Student: The target is an Eco57I restriction-modification methylase domain-containing protein from Clostridioides difficile, and the binder is a nanobody.

Target sequence: MIKNPYPRILDISCGCGNFLLEVYDILYDLFEENIYELKKKYDENYWTVDNIHRHILNYCIYGADIDEKAISILKDSLTNKKVVNDLDESDIKINLFCCDSLKKKWRYKFDYIVGNPPYIGHKKLEKKYKKISPRKI

Starting nanobody: QVQLVESGGGLVQAGGSLRLSCAASGSISRIIKMGWYRQAPGKQRELVAAIDPGGGEDYADSVKGRFTISRDNAKNTVYLQMNSLKPGDTAVYYCNLEEPRDGDEYDYWGQGTQVTVSS

Co-folded model of the target and the binder:
């Protein structure tokens, strides 16, 4: 059951996006499995299987990294998760920023903020990944 | 070009309620986040509440539990129900529409509506 249709996740050193790409897949499956409950609780015209991709990119996944090439690779990888109709491409924002994440002013609070120390950070992220839940805002 | 039309402000006694409305018109993307900011004299404009088209809500800590945001996607209209108002809620309230493309600076703003809460 989904209580919050935008668990908002920030990876402050997202790299080429191994973590965020996995988050995308989990959220996609979660929203798809619960699409009818989402339609009943929220806007049924917004909550369609075709719109899940946009929702995740626009409102759920945020990343920052100082490596511009890594950001570009991750943007391409996220874009390629789903084929989107040409009429709707202008409505997708991929919230990936080539910046020092400590200096960026974020407009909203995040439900999960992860750092990525080289090895230990990946194990921490896998643990937090398994704890992502609509009930944990 | 987007136009935002706000209504519902006014003078109210502490403990009272007001409901703000903001209708957006023009060239509007169907997946736009909308919300309310406020600015009291001598202070910076601050987020009050926001809602995305999928129903996700954000609230400033100072209003959580007292204010409720809602939206009608078909009408591109956002509402702010303000209950248990306090003198500290006195401010100009601005409707906000976030441009979904590149950069976080391409917002549209309404003209603002005054909310005054008397003690």
């Amino acid at each position: 059951m989904i209580k919050n249709p935008y668990p908002r996740i920030l990876d402050i050193s997202c790299g080429c996006g191994n973590f965020l790409l996995e988050v995308y897949d989990i959220l996609y499956d979660l929203f798809e499995e619960n699409i009818y409950e989402l339609k009943k609780k929220y806007d049924e015209n917004y909550w369609t299987v075709d719109n899940i991709h946009r929702h995740i990119l626009n409102y759920c996944i945020y990343g920052a990294d100082i490596d511009e090439k890594a950001i570009s690779i991750l943007k391409d990888s996220l874009t390629n998760k789903k084929v989107v109709n040409d009429l709707d491409e202008s409505d997708i924002k991929i919230n990936l920023f080539c910046c020092d994440s400590l200096k960026k002013k974020w407009r909203y609070k995040f439900d999960y903020i992860v750092g990525n120390p080289p090895y230990i950070g990946h194990k921490k992220l896998e643990k937090k990944y398994k704890k992502i839940s609509p009930r944990k805002i | 070009q987007v136009q935002l039309v706000e209504s519902g402000g006014g003078l109210v006694q502490a403990g009272g309620s007001l409901r703000l409305s903001c209708a957006a018109s023009g060239s509007i993307s169907r997946i736009i986040k909308m919300g309310w900011y406020r600015q009291a004299p001598g202070k910076q404009r601050e987020l009050v509440a926001a809602i995305d088209p999928g129903g996700g809500e954000d609230y400033a800590d100072s209003v959580k539990g007292r204010f409720t945001i809602s939206r009608d996607n078909a009408k591109n209209t956002v509402y702010l129900q303000m209950n248990s108002l306090k003198p500290g809620d006195t401010a100009v309230y601005y409707c906000n529409l976030e441009e979904p493309r590149d950069g976080d600076e391409y917002d549209y703003w309404g003209q603002g509506t005054q909310v005054t809460v008397s003690s």

What is the site like?

Tutor: Its loops and helices present Tyr6, Tyr46, Tyr59 and Tyr108, with charged residues such as Arg8, Asp91 and Arg107 nearby. The nanobody meets them with its three CDR loops and some framework. Numbering is sequential along each chain, with no antibody scheme. Every verdict on binding comes from assessing a predicted interface, so structures and outcomes alike are computed rather than measured.

Student: How does a candidate with E98Y and R101S in CDR3 fare?

Tutor: It ranks lower than the start, which remains the running best. Binder Glu98 forms a salt bridge with target Arg107 and a hydrogen bond with Tyr108. Tyrosine gives up both, though it still rests against Arg107 and hydrogen-bonds to target Lys93. Residue 101 is marginal before and after. The lost charge pair is a plausible cause, but the mutations aren't separated.

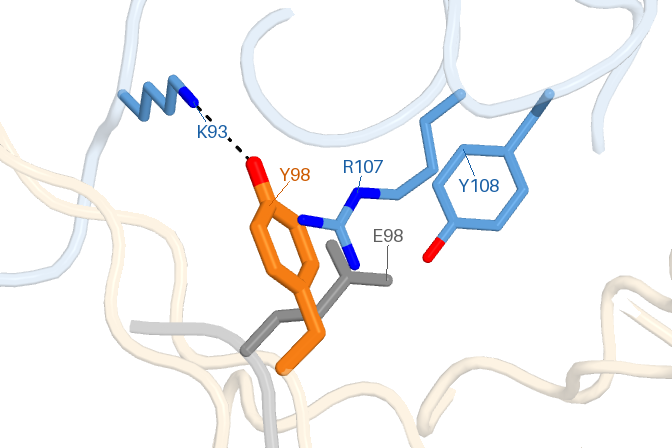
E98Y beside target Lys93, Arg107 and Tyr108, with the old side chain gray, the new one orange and target residues blue. Here and below, any dashes link polar atoms that lie close in one sampled model; the discussion ignores those that don't recur across predictions.

Student: What about E98W with D104Y, also in CDR3?

Tutor: That scores far below the start. Tryptophan cannot replace Glu98's salt bridge to target Arg107, while binder Asp104 has no consistent contact to lose. The mutant has no reliable placement on the target, so its contacts are unknown.

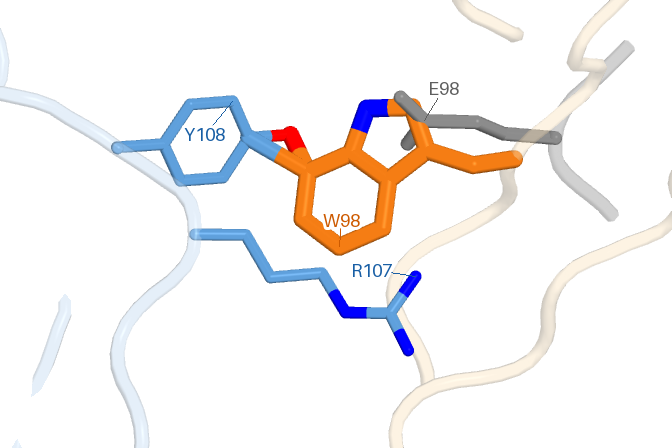
E98W with target Arg107 and Tyr108.

Student: And G55V alone, in CDR2?

Tutor: It is predicted to be very damaging. Binder Gly55 only grazes target Pro5 and Tyr42, yet with valine no convincing complex emerges. Perhaps the loop needs glycine's backbone freedom, or lacks room for a branched side chain.

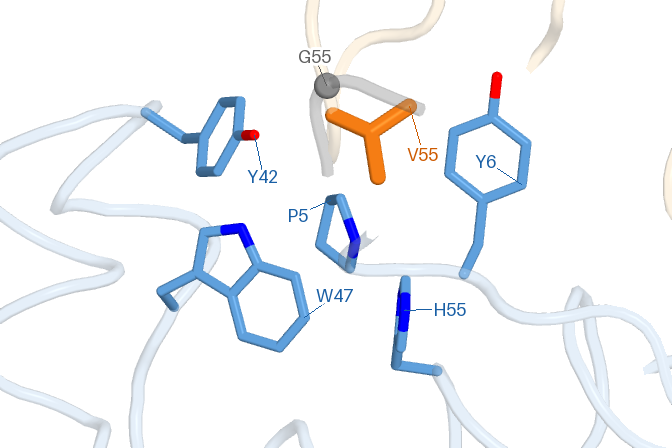
G55V among target Pro5, Tyr6, Tyr42 and Trp47.

Student: Suppose D52T is paired with D104E.

Tutor: The pair ranks far lower. Asp52 in CDR2 lies against target Tyr6 and Tyr59, and threonine's branched shape may fit there poorly. That is conjecture, since the candidate's position is uncertain and two residues change.

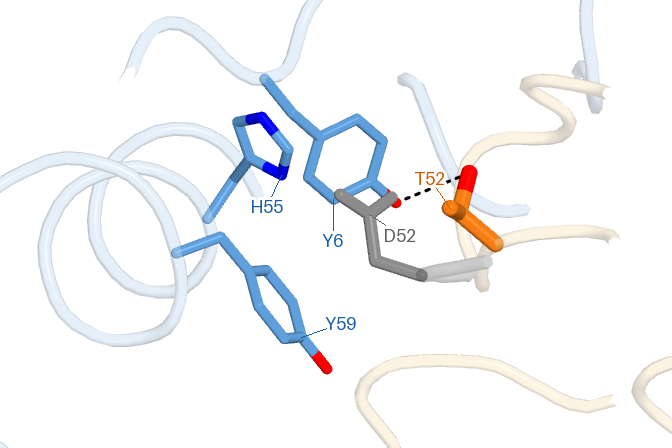
D52T near target Tyr6, His55 and Tyr59.

Student: What do I32W in CDR1 and E57Y in CDR2 do?

Tutor: They are predicted to weaken binding greatly. Binder Ile32 just brushes target Tyr59, as binder Glu57 does target Tyr6. Large rings might crowd these margins, but there is no dependable arrangement to inspect.

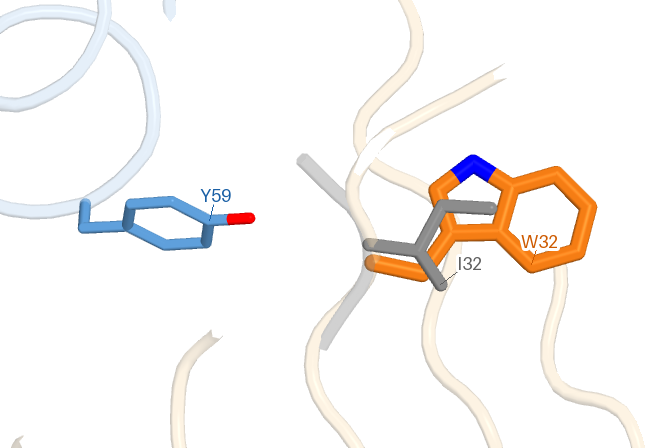
I32W and target Tyr59.

Student: How about G56R in CDR2?

Tutor: This candidate ranks higher and becomes the running best. Where glycine only skims the target, Arg56 lies along its Pro5, Tyr6 and Arg8, hydrogen-bonds to its Asn4 and Tyr6 backbone, and forms a salt bridge with its Asp111. Binder Asp102 also gains a backbone hydrogen bond with target Ile92. Arginine's reach and hydrogen-bond donors apparently outweigh any repulsion from target Arg8.

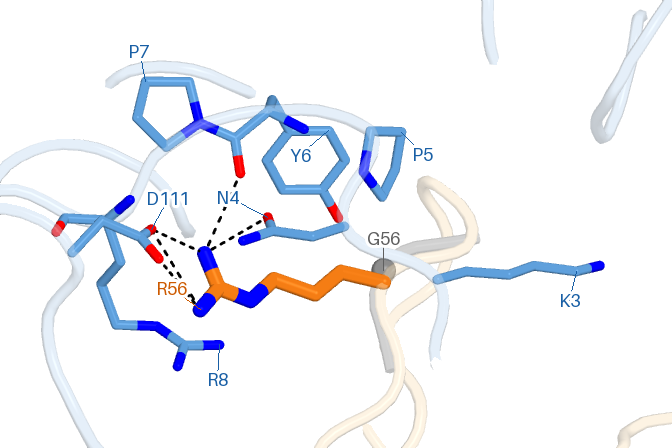
G56R with target Asn4, Pro5, Tyr6, Arg8 and Asp111.

Student: With Arg56 carried forward, what does D104Y do alone?

Tutor: It scores below the running best. Position 104 trades a faint contact with target Lys93 for another with target Phe97. Hydrogen bonds from binder Arg56 to target Asn4 and binder Asp102 to target Ile92 disappear, and binder Arg30 nears the like-charged target Arg54. The cost may therefore be indirect.

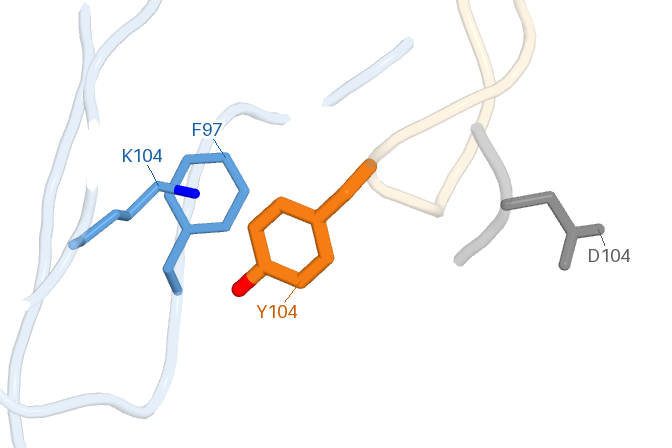
D104Y with target Phe97 and Lys104, the old binder overlaid on the new pose.

Student: And R56S together with D102L?

Tutor: A large loss of binding is predicted. Serine lacks the length and charge for Arg56's bridge to target Asp111, and leucine cannot keep binder Asp102's bridge to target Lys75. Either loss could matter, and the mutant cannot be placed with confidence.

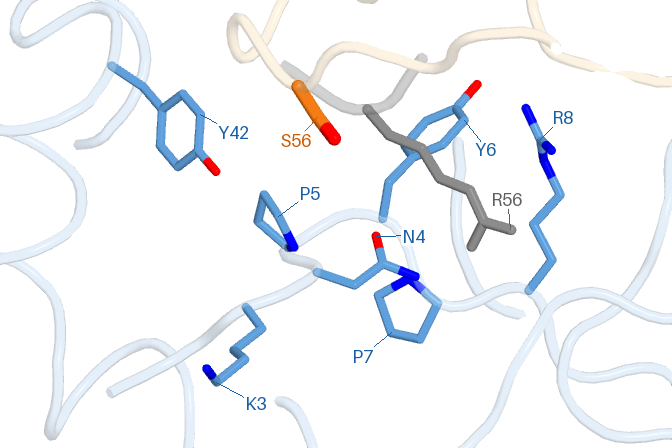
R56S near target Asn4, Pro5, Tyr6 and Arg8.

Student: What happens with N96D in CDR3?

Tutor: It ranks lower. Like the asparagine, the aspartate hardly reaches target Arg107, so the added charge earns no salt bridge. The hydrogen bonds to target Asn4 and Ile92 from binder Arg56 and Asp102 drop out, but the local contacts don't explain the decline.

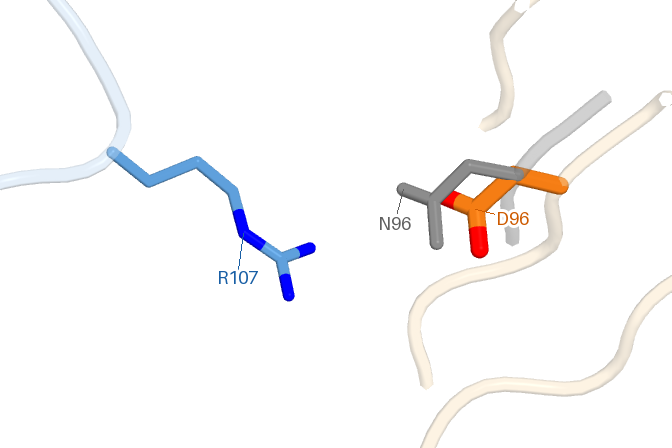
N96D beside target Arg107.

Student: How does A50Y in CDR2 compare?

Tutor: It scores far below the running best. Both alanine and tyrosine sit against target Tyr108, but with tyrosine, framework Leu47 loses its contact with that ring, and binder Pro100 comes off target Asp91. The extra bulk probably disturbs a close fit.

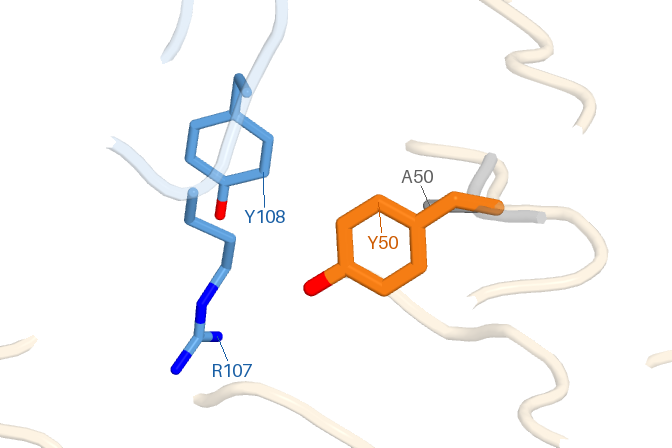
A50Y with target Arg107 and Tyr108.

Student: What about R56P?

Tutor: Proline is predicted to be highly damaging. It touches target Pro5, Tyr6 and Tyr42 but supplies neither arginine's hydrogen bonds nor its bridge to target Asp111. The nanobody shifts, taking its Ile31 off target Tyr46 and its Lys33 off target Tyr108. Lost polar contacts and a stiffer loop may both contribute.

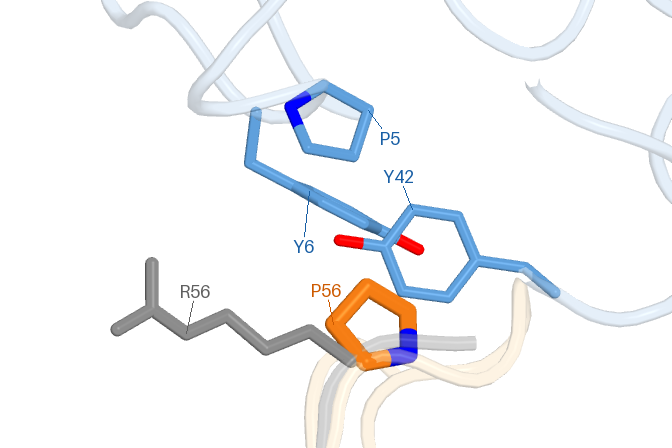
R56P with target Pro5, Tyr6 and Tyr42, the old binder overlaid on the new pose.

Student: Take I32M with D58E.

Tutor: That candidate ranks far lower. The nanobody sits differently, with its Met32 against target Tyr6 and Tyr59. In CDR2, Asp58 pairs with target Arg8 and rests on target Tyr108, whereas Glu58 holds no lasting contact. Side-chain length may matter as well as charge, though methionine could also drive the move.

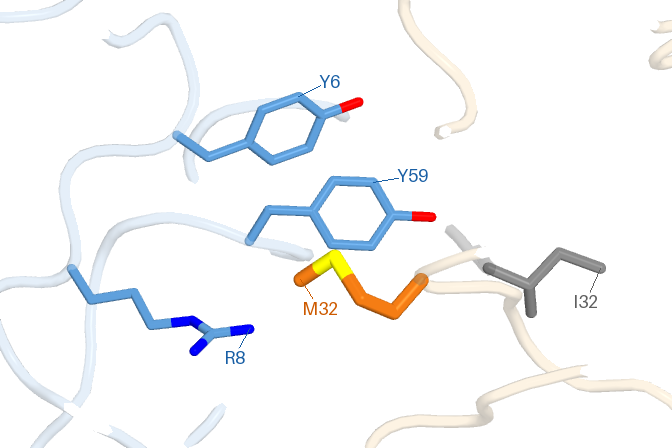
I32M with target Tyr6, Arg8 and Tyr59, the old binder overlaid on the new pose.

Student: And Y59G, at the nanobody's own Tyr59?

Tutor: It is predicted to weaken binding. Neither residue at this CDR2 position steadily engages the target, yet binder Pro100 leaves target Asp91 and binder Arg56 loses its bond to target Asn4. The tyrosine may support the nanobody's own structure.

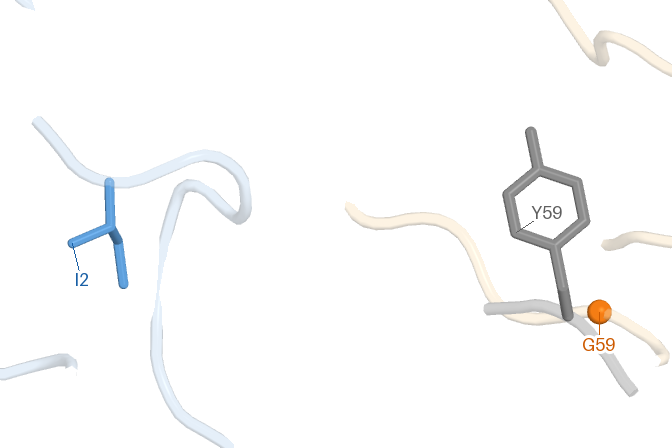
Binder Y59G and target Ile2.

Student: What does D104G do?

Tutor: It is predicted to be tolerated, ranking about level, so the running best stays. A glancing contact with target Lys93 goes, as does binder Arg56's hydrogen bond to target Asn4. This suggests that neither is essential.

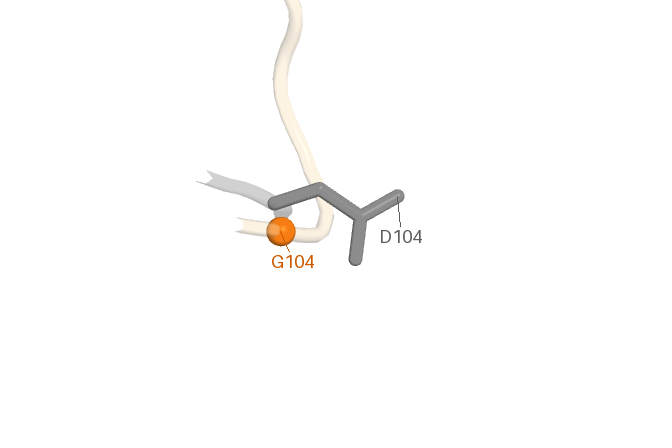
D104G, with no target residue close enough to draw.

Student: How about D52N?

Tutor: It scores far below the running best. There, binder Asp52 hydrogen-bonds to target Tyr6 and lies against target Tyr59, while asparagine merely leans on Tyr6. The nanobody slides, and although its Gly54 gains backbone bonds, its Lys33 and Leu47 leave target Tyr108. Since the two side chains are similar in size, the carboxylate itself seems important.

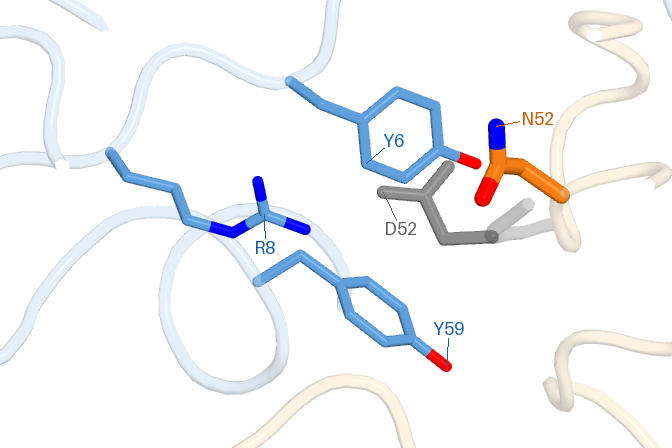
D52N beside target Tyr6, Arg8 and Tyr59.

Student: What comes of K33D in CDR1 plus P53F in CDR2?

Tutor: Together they are predicted to weaken binding sharply. Binder Lys33 lies against target Tyr59 and Tyr108, and binder Pro53 against target Tyr46 and Tyr59. Aspartate might seem a better neighbour for target Arg8, but it lacks lysine's long hydrocarbon stem, and phenylalanine could reshape the loop. No trustworthy complex is available to distinguish these effects.

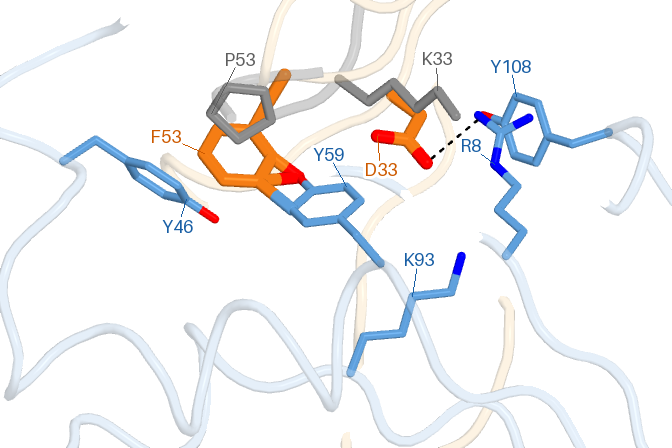
P53F and K33D among target Arg8, Tyr46, Tyr59 and Tyr108.

Student: And P53L with P100F?

Tutor: This pair ranks far lower. Besides Pro53, it replaces CDR3's Pro100, which nestles against target Asn58 and Asp91 and shares a backbone hydrogen bond with target Ile92. The prolines may hold their loops in shape, but the new contacts are uncertain and neither mutation can be singled out.

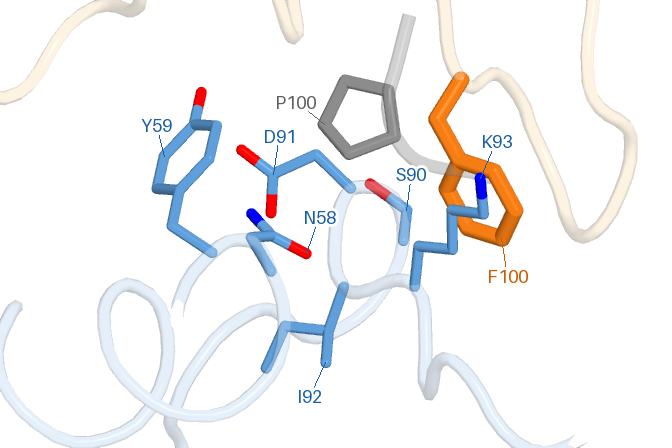
P100F near target Asn58, Asp91, Ile92 and Lys93.

Student: What about I32N with D104Y?

Tutor: The candidate scores above the running best and replaces it. Binder Asn32, like isoleucine, only brushes target Tyr59, and binder Tyr104 grazes target Ile92 and Lys93. The gains lie elsewhere: binder Gly55's backbone hydrogen-bonds to target Tyr6, and binder Pro100 settles against Ile92 and Lys93, although binder Asp102 loses its backbone bond to Ile92. Because D104Y alone ranks lower, I32N appears helpful alongside it, perhaps by adjusting the loops. Its effect alone is unknown.

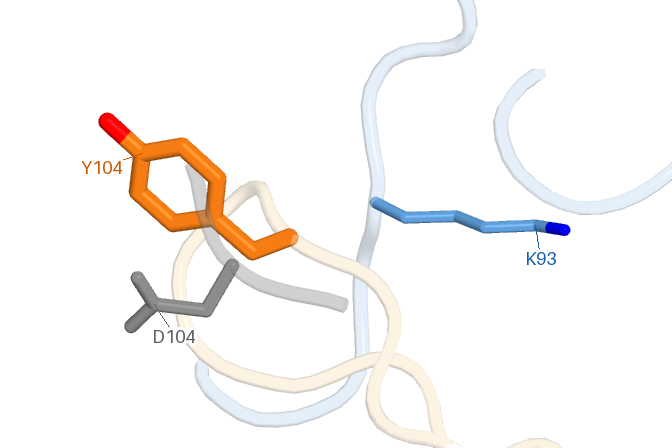
D104Y beside target Lys93.

Student: Which design is best overall?

Tutor: That one, carrying I32N, G56R and D104Y. It ranks far higher than the start, and its interface is predicted with confidence.

Final nanobody: QVQLVESGGGLVQAGGSLRLSCAASGSISRINKMGWYRQAPGKQRELVAAIDPGGREDYADSVKGRFTISRDNAKNTVYLQMNSLKPGDTAVYYCNLEEPRDGYEYDYWGQGTQVTVSS

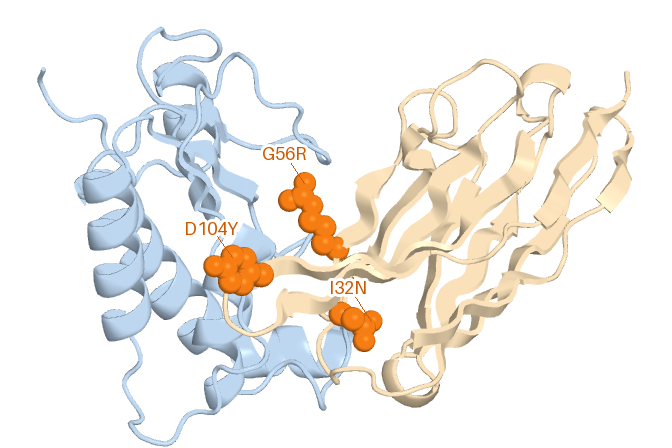
The whole final complex, with the target pale blue, the binder pale orange and side chains that differ from the start as orange spheres.

Student: So what does this target want from a binder?

Tutor: The predictions favor a close fit around its tyrosines. Binder Ile31 and Pro53 cover target Tyr46 and Tyr59, while binder Lys33, Leu47 and a small Ala50 meet target Tyr108. For target Tyr6, they favor aspartate at binder position 52 and backbone hydrogen bonds from Gly54 and Gly55.

Around this core they favor complementary charges. The best-supported gain is a long, positive arginine at 56, reaching target Asp111. Binder Asp58 pairs with target Arg8, binder Glu98 and Asp107 with target Arg107, binder Asp61 with target Lys109, and binder Glu105 with target Lys93, though no single mutation tests these pairs.

They disfavor valine at binder position 55, tyrosine at 50, asparagine at 52 and proline at 56, and less strongly glycine at 59 and aspartate at 96. Replacements at 33, 53, 58, 98, 100 and 102 also rank lower, but only paired mutations support that caution. Positions 32 and 104, at the edge of the interface, allow some change and are best judged in combination.